# Editing a minibinder against a SnoaL-like protein

The target was a SnoaL-like domain-containing protein from Mycobacteriales.

Target sequence: MQGWEIDVREQVRQTLSDYTAATDRFDLHALAGCFAPDGVLEFTGGVEPLKGPAAIEAGLGSAMARDPDPHRQAPTHVRHHVSSIRFGSVNRDRVEVSSYFAVHTDVGLDHWGRYRDVLVEGDGRWLFAHRRITVDAFAAASLMR

Starting binder: GKRLEGKKIVFKTESDDDSDYIKYVGKVTADDGTEYIITLVQNKDNIADFKVTAKDAKTKKEVKVEKYNNGAIVHFENGQELFIASYIKLATI

Folding the sequences together gives this model.
Amino acid sequence: MQGWEIDVREQVRQTLSDYTAATDRFDLHALAGCFAPDGVLEFTGGVEPLKGPAAIEAGLGSAMARDPDPHRQAPTHVRHHVSSIRFGSVNRDRVEVSSYFAVHTDVGLDHWGRYRDVLVEGDGRWLFAHRRITVDAFAAASLMR
Amino acid sequence: GKRLEGKKIVFKTESDDDSDYIKYVGKVTADDGTEYIITLVQNKDNIADFKVTAKDAKTKKEVKVEKYNNGAIVHFENGQELFIASYIKLATI
Repeated sequence: MQGWEIDVREQVRQTLSDYTAATDRFDLHALAGCFAPDGVLEFTGGVEPLKGPAAIEAGLGSAMARDPDPHRQAPTHVRHHVSSIRFGSVNRDRVEVSSYFAVHTDVGLDHWGRYRDVLVEGDGRWLFAHRRITVDAFAAASLMR
Repeated sequence: GKRLEGKKIVFKTESDDDSDYIKYVGKVTADDGTEYIITLVQNKDNIADFKVTAKDAKTKKEVKVEKYNNGAIVHFENGQELFIASYIKLATI
């Protein structure tokens, strides 16, 4: 494997980790900053995709006002574990990568799924051109269903 | 009180790498036309450690906020209510 490809793969892994850290601390600005200007955050299951960092930050932020039950148990922490990171095509300006995620909350394993990603180089970083998120299942005790 | 319906609050996040807390600031207009500024400050590593405050955007007068384990209810002066979750229910992110 050539040095440029090693560097690209490591920078892509850094962006995957930056997104995960931002998610787990609910830093929507940092999360949106992982996306290219035309980057798309897509959800399997009919929810409208969000295009560009401004729409991503705003769309995710609006979800904070949607829990109708003030007595429902909330998690104390959320932790995404990303694994089985599999690179597809790796070019100097574009990368395809897929991975699994498993989310732990106060109940233990809460839910899990898959990421399918396209990243592009921009502004000295590798940024999501596209992240497609599929939630495969929820534990019966999930706090986030 | 009657829940505010048909409107979505959009939070802007303010983050400082040296702070243990993240701040969300949003605006919402109640049905009587009064605009409120809603602020949520939350520990980055502990979802239960949060505080919600709300104020009239023009007068800066604070309104009643009732805290729960999973968020808070903001009580607007016109009797309307808005629930603010303490976490983003993000099974999809």

All structures and changes in binding described here were computed, and none was confirmed by measurement.

## Mutant 1

The edits were p.Ile9Gln, p.Phe11Asn, p.Tyr87Trp and p.Ala91Gln. In the starting binder, the first reference, all were loop residues: Ile9 grazed the target, Phe11 lay against target Met64, Tyr87 against target Phe26, Ala74 and Pro75, and Ala91 against target His111 and Phe138.

The mutant was predicted to bind less tightly and was dropped. It could not be placed reliably on the target. Making nonpolar contacts polar may have hurt, but no edit could be singled out.

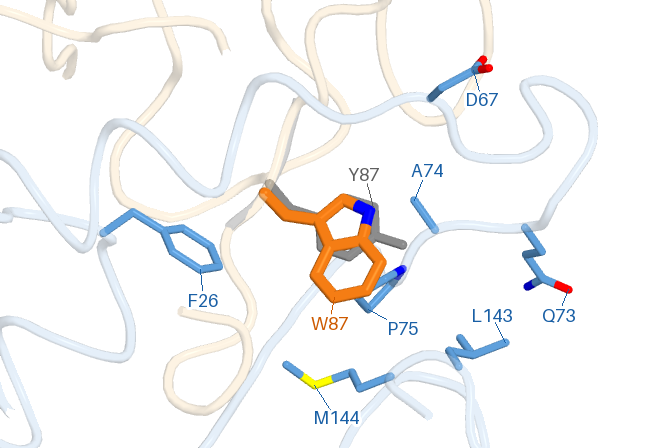
Binder edit p.Tyr87Trp near target Phe26, Ala74 and Pro75, with the old side chain gray, the new one orange and target residues blue. Here and below, any dashes link polar atoms that lie close in one sampled model; the text counts only contacts that most of the models share.

## Mutant 2

This mutant combined p.Tyr24Phe, p.Asn70Glu, p.Ile88Pro and p.Thr92Met. Strand residue Tyr24 and loop residue Ile88 shared a hydrophobic patch of target Phe26, Leu28 and Met64, with Tyr24 also hydrogen-bonding to that phenylalanine's backbone. In other loops, Asn70 hydrogen-bonded to target Asp67, Asp69 and Arg72, and Thr92 touched target Phe43.

In the model it associated far more readily, and it became the reference. Phe24 and Pro88 still covered the patch, and Glu70 formed a salt bridge with target Arg72. Met92 reached target Thr23, Phe26 and Val78, its backbone bonding to target His80. Charge pairing and a longer hydrophobic side chain plausibly helped, though the credit belonged to the set.

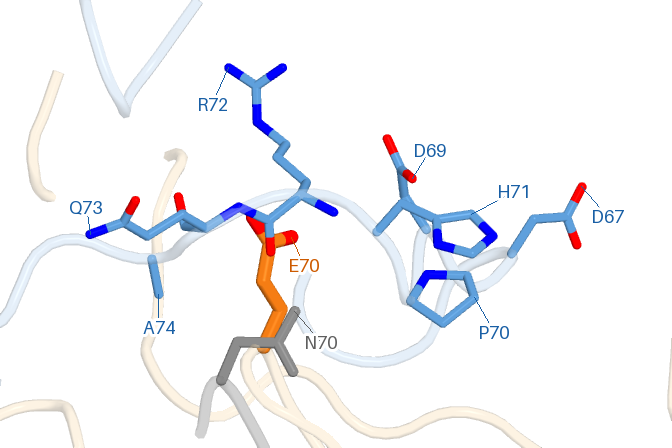
Binder edit p.Asn70Glu beside target Asp67, Asp69 and Arg72.

## Mutant 3

Next came p.Arg3Leu, p.Thr13Arg, p.Glu70Asn and p.Lys89Arg. Arg3 and Glu70 formed salt bridges with target Asp67 and Arg72, respectively. Strand residue Thr13 hydrogen-bonded to target Glu57, and loop residue Lys89 to the backbone of target Met144 and Arg145.

Predicted affinity fell sharply, so the reference stayed. No trustworthy binding arrangement emerged, leaving the removal of the salt-bridging side chains as only a possible cause.

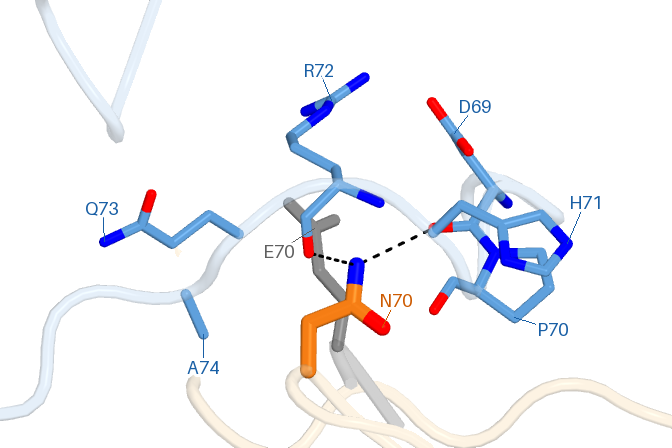
Binder edit p.Glu70Asn near target Pro70, Arg72 and Ala74.

## Mutant 4

The lone edit p.Asn43His changed a strand residue that only brushed target Phe26.

The binder was expected to bind about as tightly, and the edit was not adopted. His43 was equally peripheral, which probably explained the tolerance.

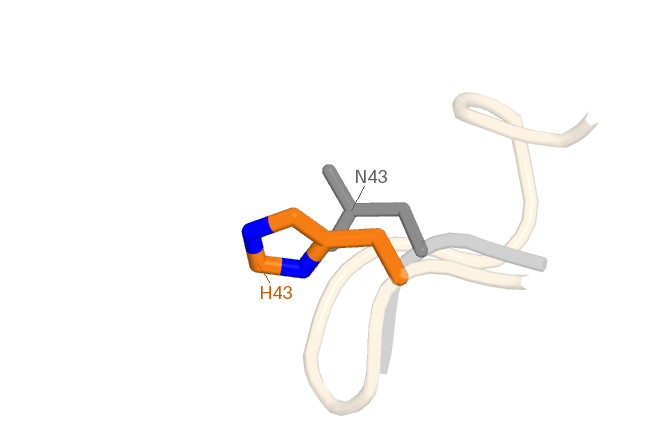
Binder edit p.Asn43His, with no target residue close enough to draw.

## Mutant 5

Here the edits were p.Ser15His, p.Lys44Val, p.Ile84Gly and p.Ile93His. Ser15 hydrogen-bonded to target Asp27, Lys44 touched target Arg25, and strand residue Ile84 rested on target Ala65. Terminal Ile93 met target His111 and Phe138.

The mutant was modelled as associating less readily and was set aside. His15 and Val44 kept their partners, and His93 added hydrogen bonds to target His80 and Tyr115. Gly84, however, scarcely reached the target, and binder Tyr87 left target Pro75. The lost packing may have outweighed the new bonds.

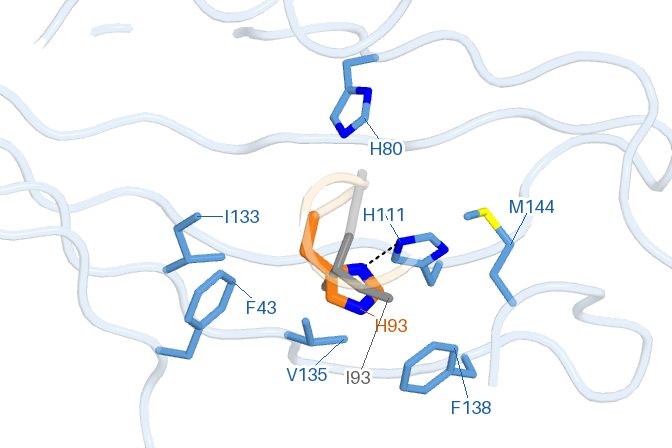
Binder edit p.Ile93His among target His80, His111, Val135 and Phe138.

## Mutant 6

With p.Phe24Asn, a small amide replaced the ring lying across target Phe26, Leu28 and Met64.

The edit greatly weakened predicted affinity and was discarded. Asn24 managed only a glancing contact with target Met64, and binder Pro88 lost target Leu28. A short polar side chain apparently could not cover this greasy surface.

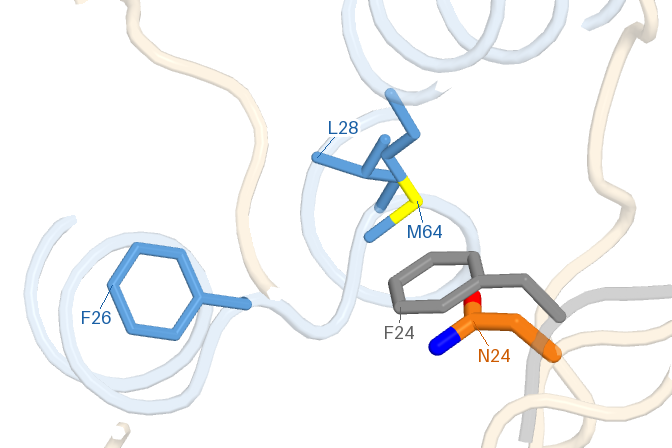
Binder edit p.Phe24Asn facing target Phe26, Leu28 and Met64.

## Mutant 7

This mutant paired p.Asn43His with p.Ala85Gly. Asn43 was marginal to the interface, while strand residue Ala85 touched target Met64 and shared a backbone hydrogen bond with it.

Binding was predicted to tighten, and both edits entered the reference. His43 stayed marginal, and Gly85 kept the backbone bond without the side-chain contact. Since p.Asn43His alone had been neutral, glycine was the likelier contributor, perhaps by letting the backbones settle together more comfortably.

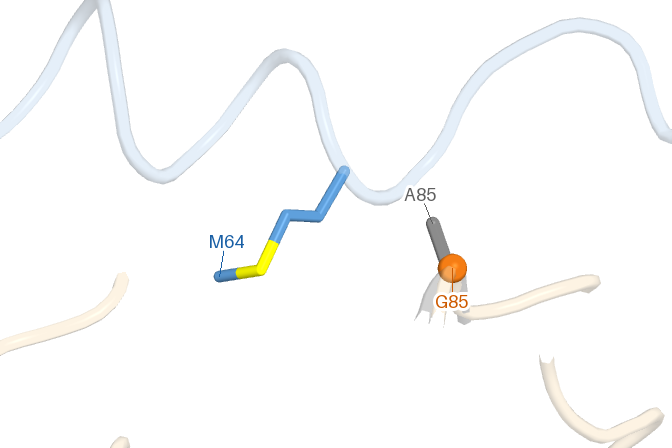
Binder edit p.Ala85Gly next to target Met64.

## Mutant 8

The edits p.Tyr68Trp and p.Phe83Glu changed aromatic strand residues facing a target loop. Tyr68 touched target Pro70 and His71, and Phe83 touched target Pro68 and Pro70.

Computed association was far poorer, and neither edit was kept. Trp68 found no lasting contact. Glu83 formed salt bridges with target Arg66 and Arg72, but binder Arg3 lost its bridge to target Asp67. Exposed charge pairs may have been a poor substitute for aromatic rings against prolines.

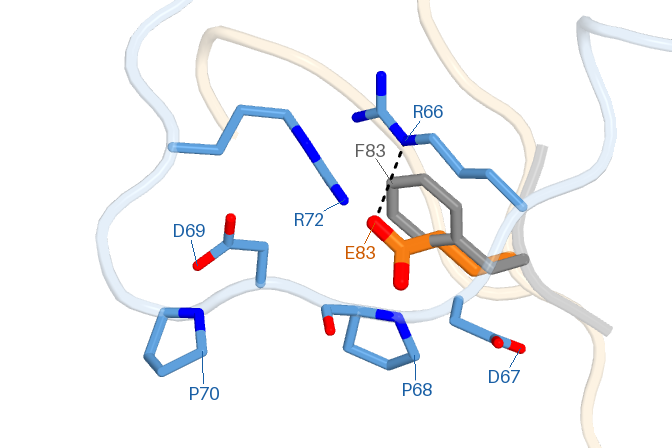
Binder edit p.Phe83Glu beside target Arg66, Pro68, Pro70 and Arg72.

## Mutant 9

The edit p.Ile73Phe enlarged a strand residue that had no consistent target contact.

Predicted affinity was essentially unchanged, so the reference stood. Phe73 reached target Pro68, and binder Glu70 and Phe83 gained backbone bonds to target Arg66. The contacts did not explain why this brought no benefit.

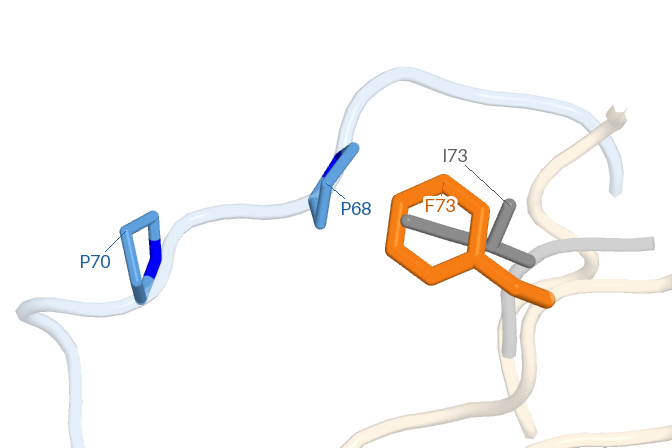
Binder edit p.Ile73Phe near target Pro68 and Pro70.

## Mutant 10

With p.Gln42Leu, a strand residue lying against target Phe26 became nonpolar.

The mutant was predicted to bind more tightly and became the reference. Leu42 kept that contact, while binder Phe83 engaged target Arg66 and binder Glu70 reached target Gln73. Leucine probably suited the aromatic ring better than an amide, which is costly to strip of water.

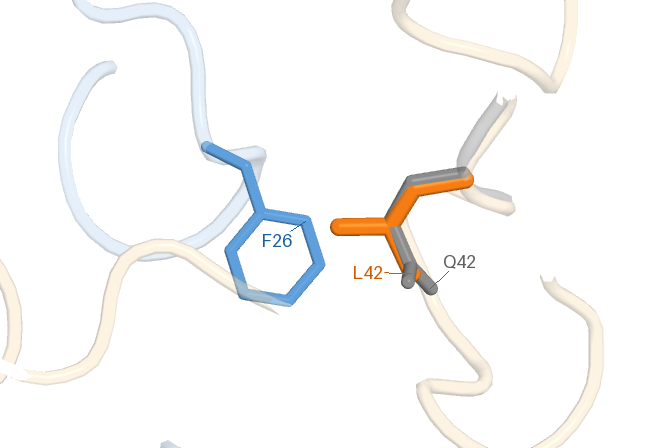
Binder edit p.Gln42Leu against target Phe26.

## Mutant 11

The edits p.Ser15Asp and p.Met92Glu added negative charges. Ser15 hydrogen-bonded to target Asp27, and Met92 nestled among target Thr23, Asp24, Phe26, Val78, His80 and Met144.

The modelled binder associated less readily and was not retained. Asp15 sat close to the like-charged target Asp27, and Glu92 moved away to target Phe43 and Val135. Either repulsion or the vacated pocket could have been responsible.

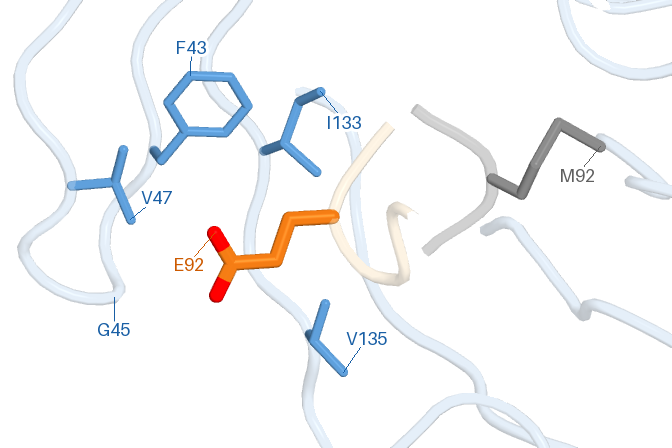
Binder edit p.Met92Glu near target Phe43 and Val135, with the old binder laid onto the new pose.

## Mutant 12

This mutant carried p.Leu42His and p.Met92Ile. Both old residues touched target Phe26, with Met92 also filling the pocket by target Thr23 and Val78.

Expected affinity dropped steeply, and the reference was unchanged. His42 still met target Phe26. Ile92 kept target Phe26, Met144 and the backbone bond to His80, but lost the rest of the pocket. Isoleucine's shorter, branched shape, histidine's polarity, or both may have been to blame.

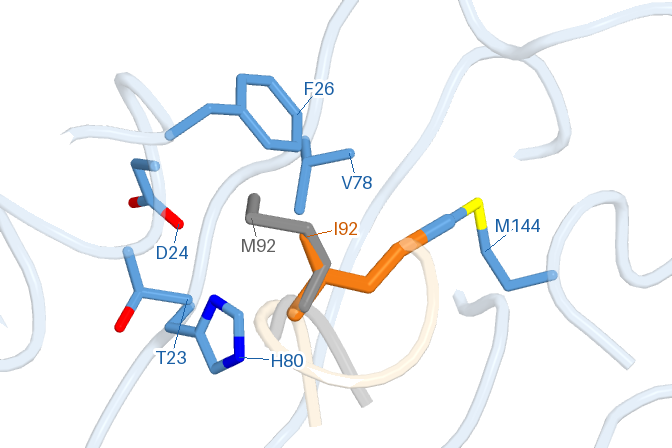
Binder edit p.Met92Ile among target Thr23, Phe26, Val78, His80 and Met144.

## Mutant 13

The edit p.Phe24Val put a small hydrophobic residue in place of the ring covering target Phe26, Leu28 and Met64.

Binding was predicted to be much looser, and the edit was rejected. Like asparagine, valine only skimmed target Met64. Hydrophobicity alone therefore seemed insufficient, and the patch probably needed the reach of phenylalanine or tyrosine.

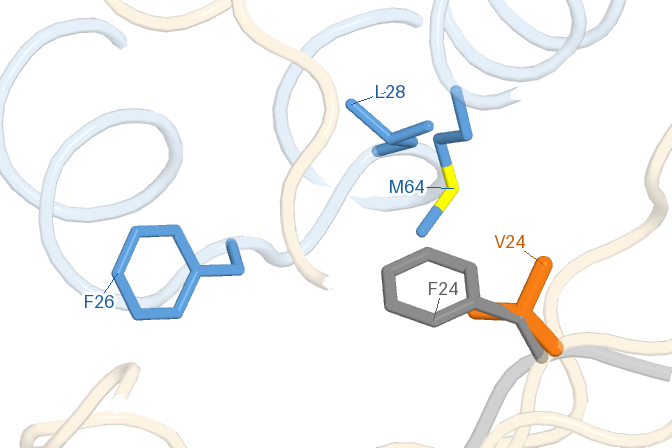
Binder edit p.Phe24Val facing target Phe26, Leu28 and Met64.

## Mutant 14

The edits were p.Arg3Lys, p.Ile22Trp, p.Asn46Leu and p.Phe83His. Arg3 paired with target Asp67, Ile22 touched target Phe26 and Asp27, Asn46 grazed target Thr76, and Phe83 lay along target Arg66 and Pro68.

Predicted association was far weaker, so none was carried forward. Lys3 kept the salt bridge, Leu46 remained peripheral, and Trp22 added hydrogen bonds to the target backbone. His83 traded target Arg66 for Asp67, while binder Thr13 lost target His29 and Glu57. The bulky tryptophan may have shifted the binder, but its effect was not isolated.

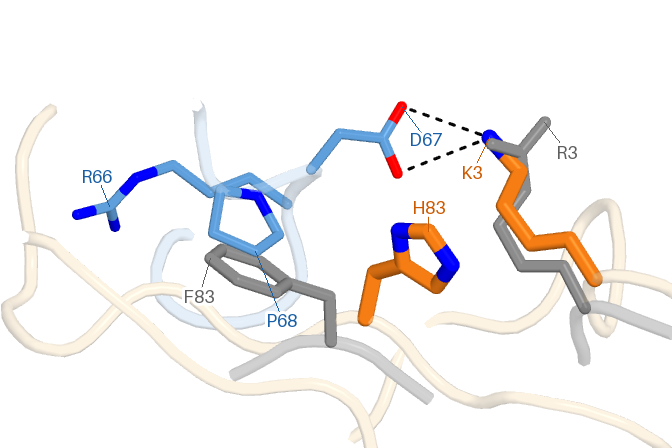
Binder edits p.Phe83His and p.Arg3Lys around target Arg66, Asp67 and Pro68.

## Mutant 15

This mutant joined p.Leu42Asn and p.Glu70His. Leu42 rested on target Phe26, and Glu70 now held target Arg66 through a salt bridge and a backbone bond.

Computed affinity declined greatly, and the mutant was dropped. Asn42 still touched target Phe26, and His70 lay along target Pro68, Pro70, Arg72 and Ala74 with no salt bridge. Losing the charge pair and putting a polar group against the ring were both plausible costs.

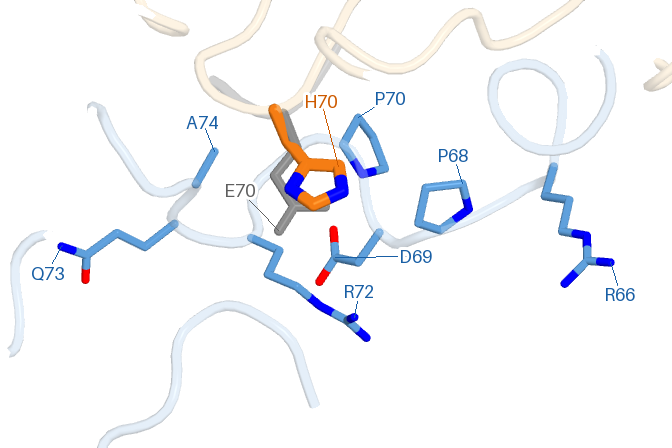
Binder edit p.Glu70His beside target Arg66, Pro68, Pro70 and Arg72.

## Mutant 16

The edit p.Ser15Val removed the loop hydroxyl that hydrogen-bonded to target Asp27.

The binder was predicted to hold on about as tightly, and serine stayed. Val15 made only faint contact with target Asp27, suggesting that the hydrogen bond contributed little.

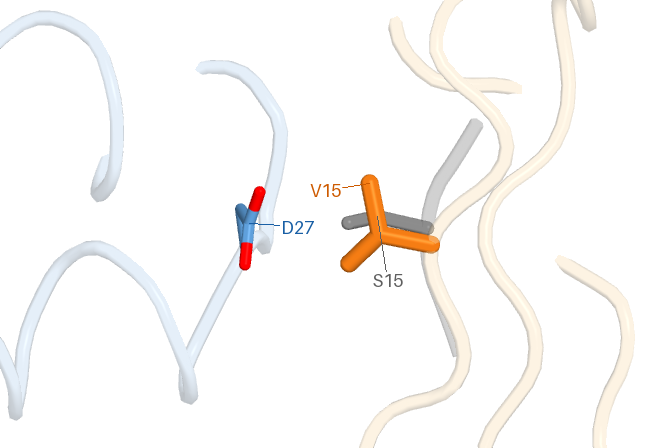
Binder edit p.Ser15Val next to target Asp27.

## What the target wants

The best design was mutant 10, carrying p.Tyr24Phe, p.Gln42Leu, p.Asn43His, p.Asn70Glu, p.Ala85Gly, p.Ile88Pro and p.Thr92Met. It had a confidently modelled interface and was predicted to bind far better than the starting binder.

Final binder: GKRLEGKKIVFKTESDDDSDYIKFVGKVTADDGTEYIITLVLHKDNIADFKVTAKDAKTKKEVKVEKYNEGAIVHFENGQELFIGSYPKLAMI

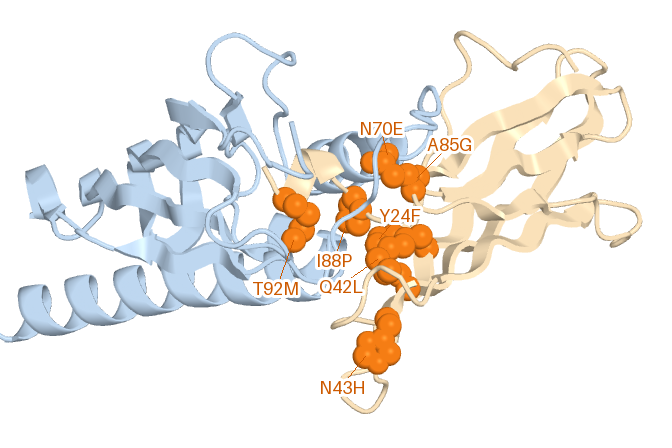
The final complex, with the target pale blue, the binder pale orange and side chains that differ from the start as orange spheres.

Above all, the predictions favored covering target Phe26, Leu28 and Met64. The clearest evidence was for a large aromatic at binder position 24 and leucine at 42, with Pro88 alongside and glycine at 85, where the backbone bonded to target Met64.

On less direct evidence from combined edits, they favored a long, unbranched hydrophobic side chain at binder position 92, glutamate at 70 near target Arg66 and Arg72, and phenylalanine at 83 against target Pro68. Binder positions 15, 43 and 73 tolerated the single edits tried.

The predictions argued most firmly against small residues at binder position 24, and more tentatively against polar ones at 42 or 83 and acidic ones at 15 or 92. Extra hydrogen bonds and salt bridges did not rescue mutants that gave up hydrophobic packing.